Designing a minibinder against the ATP synthase delta subunit

Our target is the mitochondrial ATP synthase F(1) complex subunit delta from Ascidiacea: MSSVVLRLCSRTARAVTRVAAFKPQHRNYAEAAAAVAQPGQMLFTFAAPAEAYYESSTAVRQVDVSTSTGSIGILANHVPTLGVLQPGVITVYETEGAVKKFFVSSGSYCVNEDASVQINAEEAVPIEQLDKDLARANLTKAQSQLSSATTETGKVEAQIAIECNEAIINAV

We start from this 76-residue minibinder: MKIKALKLYPFKGAIKVEQEVLDEFKRYFPSIAYEEDGKTYEAFLEMETDNSYLLMILVNGKMRQAYIKKEDVEIQ

Folding the sequences together gives this model.
Amino acid sequence: MSSVVLRLCSRTARAVTRVAAFKPQHRNYAEAAAAVAQPGQMLFTFAAPAEAYYESSTAVRQVDVSTSTGSIGILANHVPTLGVLQPGVITVYETEGAVKKFFVSSGSYCVNEDASVQINAEEAVPIEQLDKDLARANLTKAQSQLSSATTETGKVEAQIAIECNEAIINAV
Amino acid sequence: MKIKALKLYPFKGAIKVEQEVLDEFKRYFPSIAYEEDGKTYEAFLEMETDNSYLLMILVNGKMRQAYIKKEDVEIQ
Repeated sequence: MSSVVLRLCSRTARAVTRVAAFKPQHRNYAEAAAAVAQPGQMLFTFAAPAEAYYESSTAVRQVDVSTSTGSIGILANHVPTLGVLQPGVITVYETEGAVKKFFVSSGSYCVNEDASVQINAEEAVPIEQLDKDLARANLTKAQSQLSSATTETGKVEAQIAIECNEAIINAV
Repeated sequence: MKIKALKLYPFKGAIKVEQEVLDEFKRYFPSIAYEEDGKTYEAFLEMETDNSYLLMILVNGKMRQAYIKKEDVEIQ
């Protein structure tokens, strides 16, 4: 169990992926039962197209995410904010003491006024599934892709692939 | 790509975004046109499932997330 290929890391940006396994449930999350009933708790959702790792969970006390300005910690009392995830590790601290780590290639995080916290990742995997050697090979491919890119879109895609594969190498 | 909503979708908790955040959305996600109630907004298509689109919709300098059922939209 050593290889996972993330689409942004191997490039190819159909900006939308269709994955049959993921179904956002009750996207009217504003009415989630735990969000306003428990002071000091966050209502945490972490989903990718293939799998939802947390759905409206109150069992999470903190989440660390990677942003363009560094790693930030999100707790139940975090101010409302919205941003883009950088390729990197997300660390989930459960109230029962477990610590789970995931790698995301891209996505968004959103902290709402009602204490709901949502992480939506285009691609996400548990960190144990990453393959450092594959990431090095993909980094070399992405560097070649950048060198031969003739459009601004192609340059941006190649640069993102470089960043993603570098992040995988650093995370493993 | 343009997505036209066939009904009104309530937005929850729109959050003001600075230009740097908007630039990051443009870098990672395709920009699309989203039409609702005769008004067109810039949006970012973050995710598509079998039955829904996940959009980040920019309304007057604020962004809000919307999961929109495919049955409730028209692609143009």

The target's site spans strands carrying L82, V84, S108 and N120, a helix carrying I160 and E163, and loops around R18, F22 and S68. Every structure and binding effect here is inferred by computation, not observed. Each round alters the best design so far, the incumbent, and changes always refer to binder residues.

In round one, Y28E in the helix with Q65N in strand 5 greatly weakens predicted binding. The tyrosine lay against target V84, P87 and I160 and hydrogen-bonded to Q86 and E163, while Q65 hardly engaged. The variant cannot be placed reliably, but trading a ring for an acid near target E163 is a plausible cause.

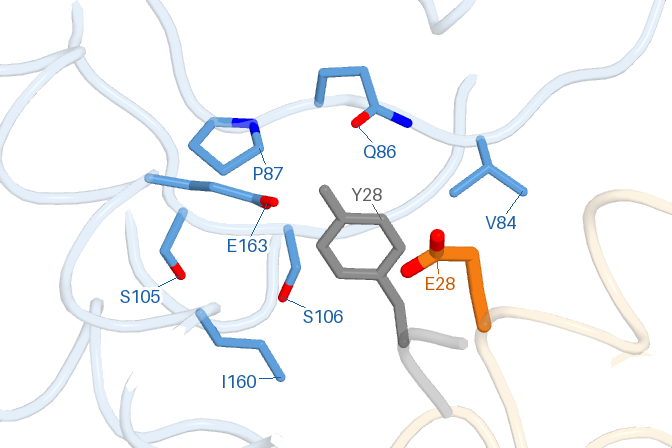
Y28E near target V84, Q86, I160 and E163, with the old side chain gray, the new orange and the target blue. Throughout, dashed lines are the polar contacts of just the one model drawn; a bond that most other predictions lack is treated as absent in the text.

Round two brings E46Q in strand 3 and S52E in strand 4, and predicts a stronger binder. The glutamate at 46 hydrogen-bonded only to target S108. Glutamine, which can donate as well as accept, bonds to both S108 and the N120 backbone. The new E52 merely grazes target H26. Both changes carry forward.

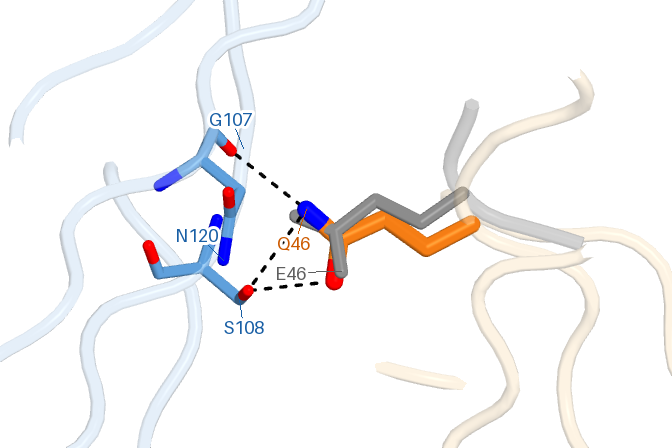
E46Q beside target G107, S108 and N120.

In round three, F29W in a loop and M56L in strand 4 leave predicted affinity about the same. Tryptophan keeps phenylalanine's contacts with target V84, G107 and E122 and adds a hydrogen bond to E122, while position 56 stays marginal. The pose shifts and binder Q65 loses a bond, perhaps cancelling any gain. The incumbent stays.

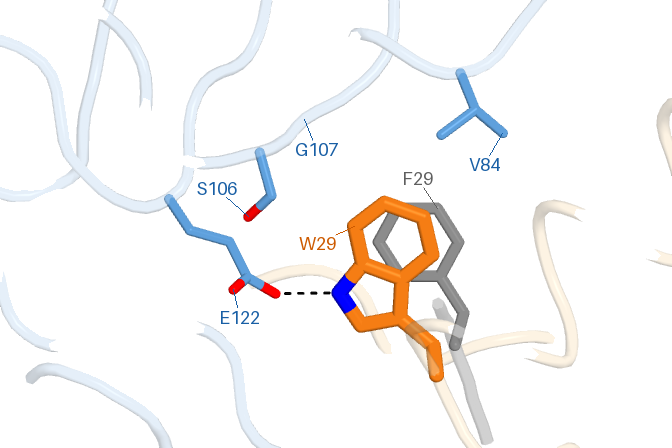
F29W among target V84, G107 and E122.

Following F25V in the helix and Y67L in strand 5, the round four binder is expected to bind less tightly. Phenylalanine covered target L82, G83, V84 and S108, but the smaller valine reaches only V84. Leucine cannot make tyrosine's hydrogen bond to target N120, and the pose shifts. Either loss could matter.

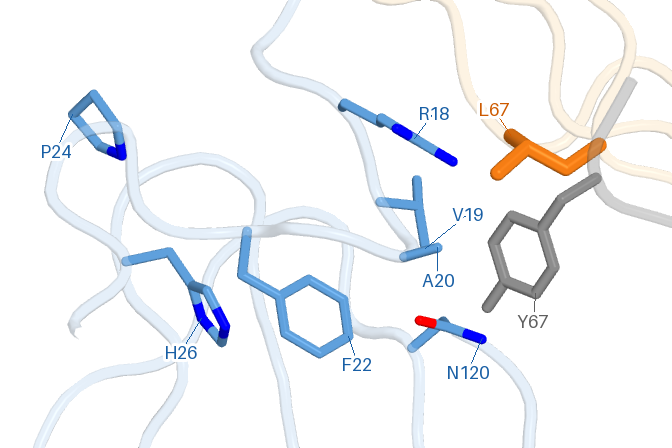
Y67L with target F22, P24 and N120.

Round five is worth a look, because E24Q in the helix with M56F improves predicted binding. Q24 rests against target S68 and V84, and the hydrogen bond to S68 passes to binder E20. Phenylalanine settles onto target S108, which methionine only brushed. Less charge or a fuller fit could explain it, and this becomes the incumbent.

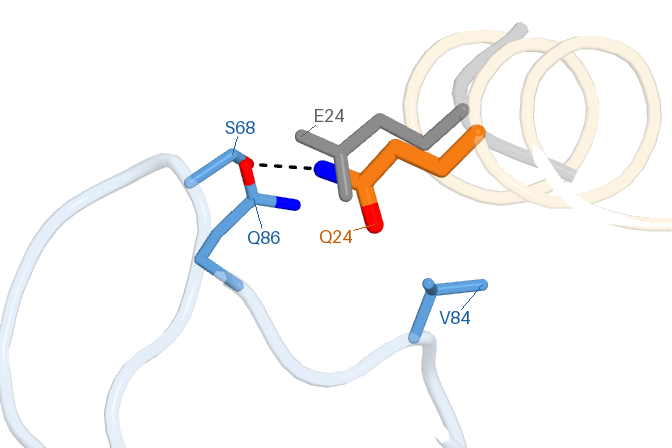
E24Q beside target S68, V84 and Q86.

Round six tests E20Q and the loop change D50K, and the computed verdict is detrimental. Glutamine loses the hydrogen bond to target S68, perhaps because an amide is a weaker acceptor than a carboxylate. Aspartate 50 had no lasting partner, and lysine only skims target Q25.

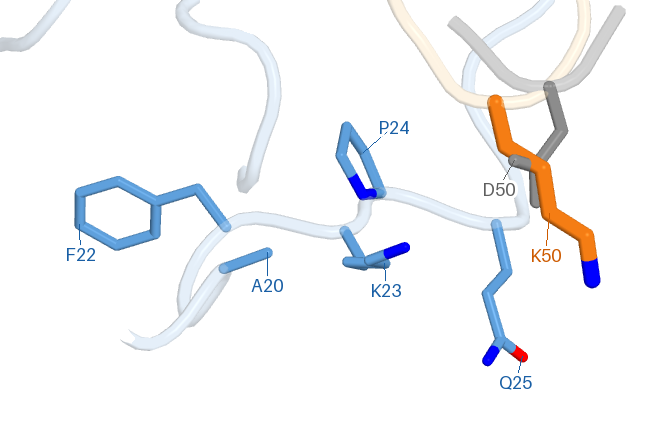
D50K near target F22, K23 and Q25.

In round seven, Y28S with K69R in strand 5 greatly weakens predicted binding. Serine retains target V84 but loses S106, I160 and both of tyrosine's hydrogen bonds, and the pose shifts. Position 69 contributes little contact either way. Alongside round one, this suggests that position 28 needs the ring's reach.

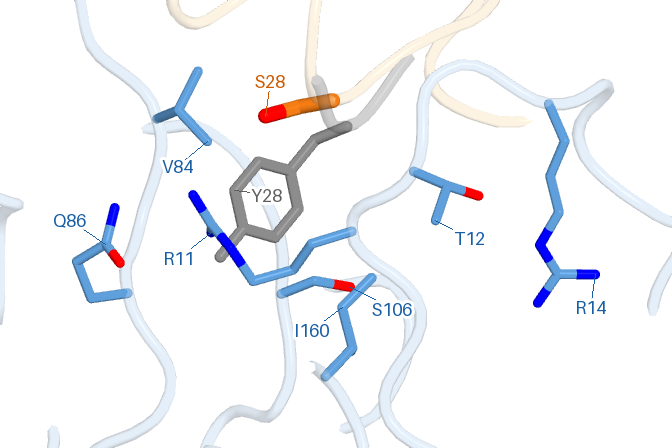
Y28S with target V84, Q86, S106 and I160.

Round eight combines the loop change K12S with Q24E, and predicts a weaker binder than the incumbent. The shorter serine gives up faint contacts around target Q118. E24 reclaims the hydrogen bond to target S68, but binder E20 loses it, so the two acids may be competing for one hydroxyl.

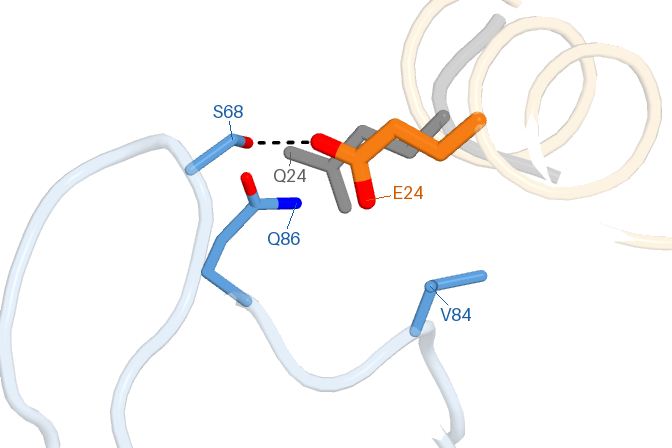
Q24E beside target S68, V84 and Q86.

In round nine, S31T in strand 2 and the loop change T49S increase predicted affinity. Position 31 stays clear of the target. Threonine 49 had no stable contact in the incumbent, whereas serine nestles against target V19, A21 and F22, and binder M47, E52 and L54 also meet F22. Removing a methyl group may let the target's loop draw closer. We keep both changes.

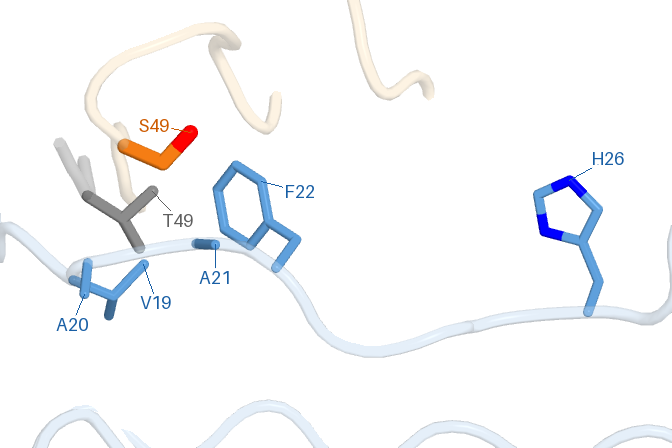
T49S beside target V19, A21 and F22.

Following E48M in strand 3 and Y67E, the round ten binder is expected to hold less tightly. E48 formed a salt bridge with target R18 and paired its backbone with T17 and V19. Uncharged methionine keeps neither interaction as the pose shifts. Glutamate 67 abandons tyrosine's contacts with target F22, Q25 and N120 for Y29.

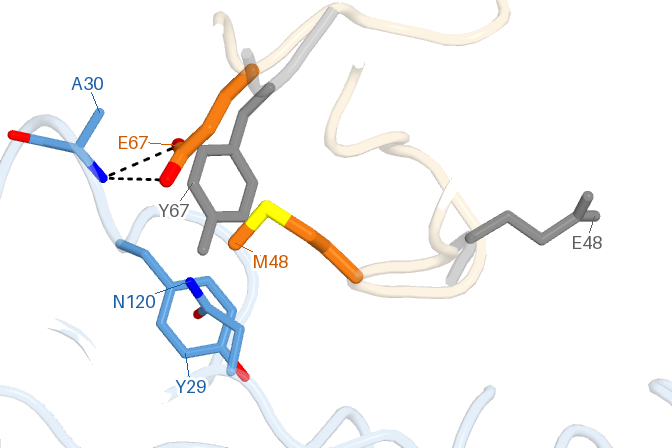
E48M and Y67E near target Y29, A30 and N120, with the old binder laid onto the new pose.

Round eleven is worth a look, because R27K in the helix with P30D in the following loop impairs predicted binding. Lysine preserves arginine's contact with target I160 and salt bridge to E163. Aspartate keeps target V16 but loses R14, and lacks proline's rigidity. The contacts do not settle the cause.

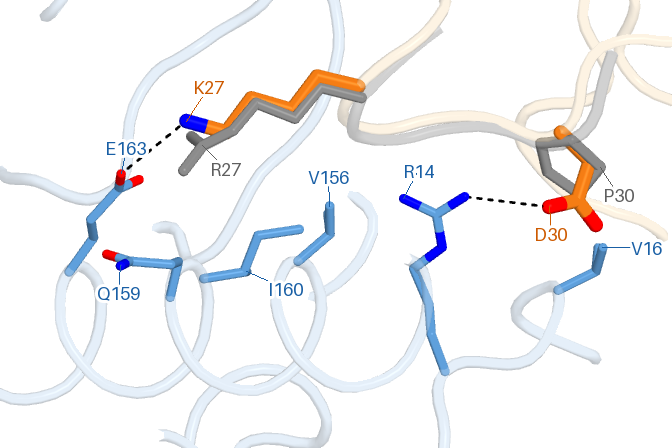
R27K and P30D with target R14, V16, I160 and E163.

Round twelve tests F29Y and S49V, and the computed verdict is strongly detrimental. The binder adopts a different pose. Tyrosine hydrogen-bonds to target G107 and E122 but leaves V84, while valine exchanges target V19, A21 and F22 for P49. Valine branches like the earlier threonine, so crowding is possible, though the new hydroxyl at 29 could also be responsible.

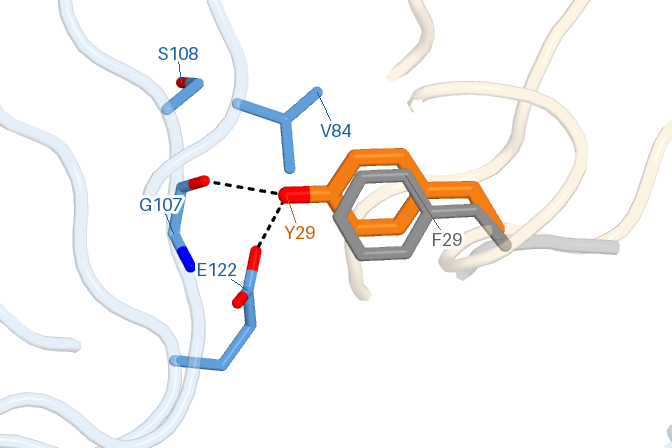
F29Y with target V84, G107 and E122, the old binder laid onto the new pose.

In round thirteen, the loop change I15V with Q46R greatly weakens predicted binding. Valine still touches target P80, T81 and L82. Arginine retains glutamine's hydrogen bonds and adds a salt bridge to target E122, while binder S49 loses target V19. These contacts do not explain so large a drop.

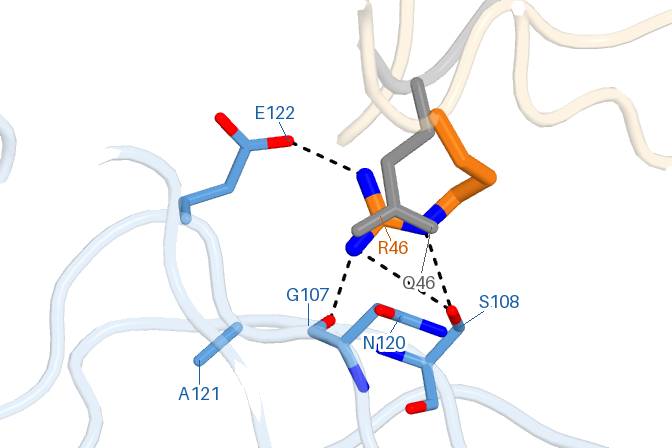
Q46R among target S108, N120 and E122.

Round fourteen restores Q24E and Q46E together, and predicts a much weaker binder. E24 keeps target V84 and Q86 but leaves S68. E46 holds target S108 but loses G107 and the N120 backbone, probably because a carboxylate cannot donate a hydrogen bond. Its charge may also sit poorly near target E122.

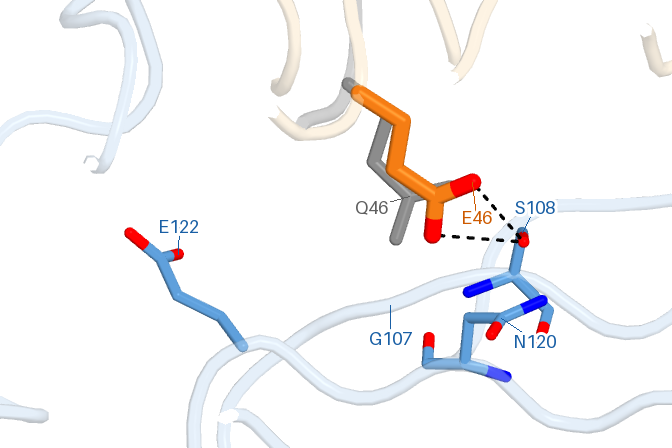
Q46E among target G107, S108, N120 and E122.

In round fifteen, K26E in the helix and F29P sharply decrease predicted affinity. K26 bonded to target R14 through the backbone, and F29 covered target V84, G107 and E122. No dependable pose emerges. Proline removes the aromatic ring and constrains the loop, which may contribute, but the charge reversal is not ruled out.

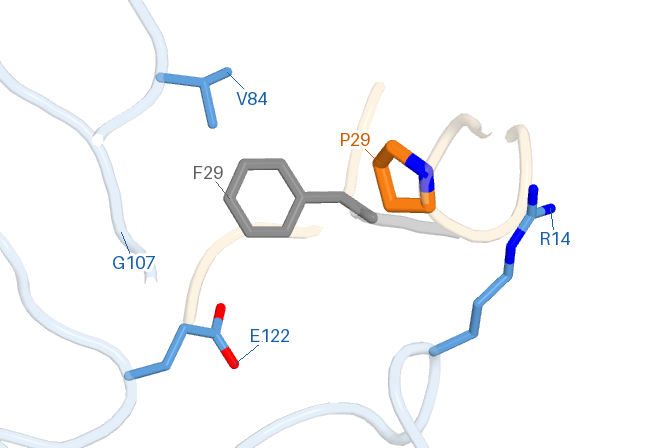
F29P with target V84, G107 and E122, the variant laid onto the earlier design's pose.

Following E52S and F56N, both in strand 4, the round sixteen binder is expected to bind less tightly. Serine loses glutamate's contact with target F22, and binder L54 lets go of it too. Polar asparagine only grazes target L82, where phenylalanine covered L82 and S108. Both side chains may simply be too short.

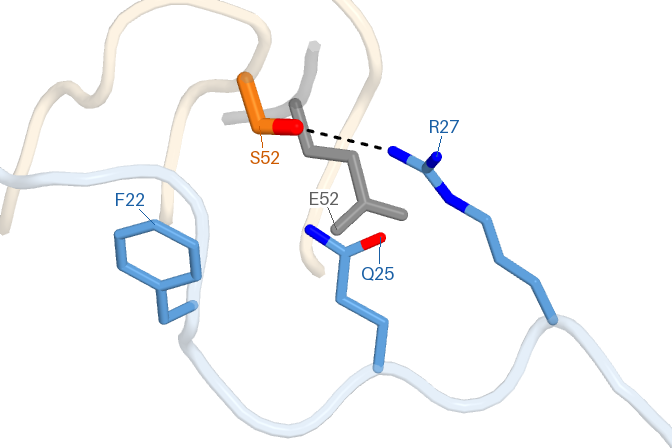
E52S near target F22, Q25 and R27.

Round seventeen is worth a look, because L45E in strand 3 with Y67E impairs predicted binding. Position 45 still meets target V16, but now puts a charge against a nonpolar side chain. Glutamate 67 stays against target F22 and Q25 but lacks tyrosine's hydrogen bonds to Q25 and N120.

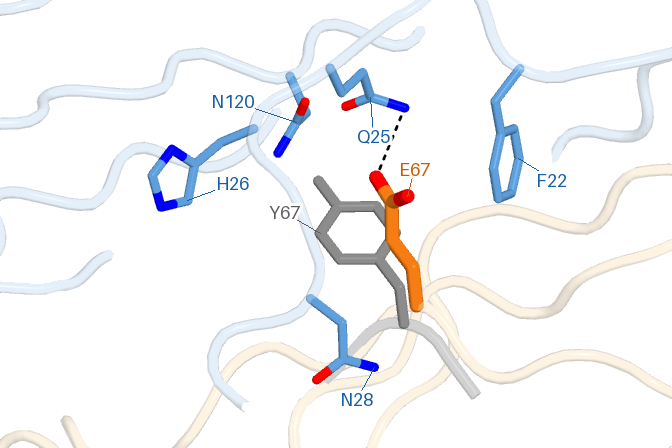
Y67E with target F22, Q25, N28 and N120.

The best design is therefore the one from round nine, carrying E24Q, S31T, E46Q, T49S, S52E and M56F. Its interface is modelled with confidence, and its predicted binding is far better than the start's. Here is its sequence: MKIKALKLYPFKGAIKVEQEVLDQFKRYFPTIAYEEDGKTYEAFLQMESDNEYLLFILVNGKMRQAYIKKEDVEIQ

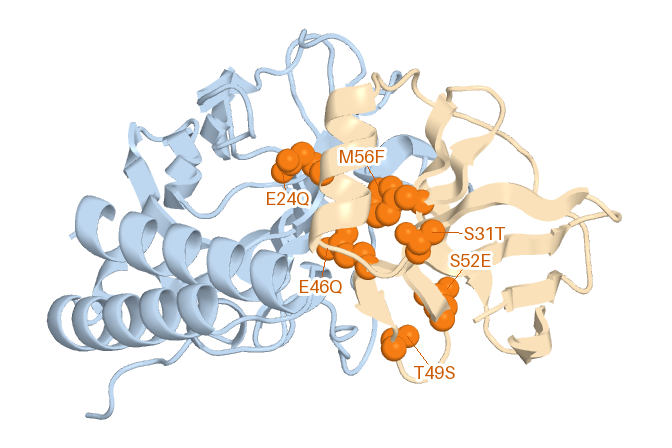
The final complex, target pale blue and binder pale orange, with changed side chains as orange spheres.

So what does this target want? The changes came in pairs, so individual credit remains an inference. The predictions favor aromatic binder residues over the target surface around L82 and V84: F25, Y28, F56 and F29, where tryptophan also appears tolerated. They favor neutral amides at binder positions 24 and 46, the latter linking target S108 and N120.

Around target F22, they favor a small serine at binder position 49, a longer glutamate at 52 and tyrosine at 67, which also bonds to target N120. The favored design keeps binder R27 opposite target E163, and binder E48 and D50 opposite target R18.

They discourage removing the rings, putting charge at 46 or an acid at 24, and branching at 49. Nor is an extra hydrogen bond or salt bridge enough in itself to improve predicted binding.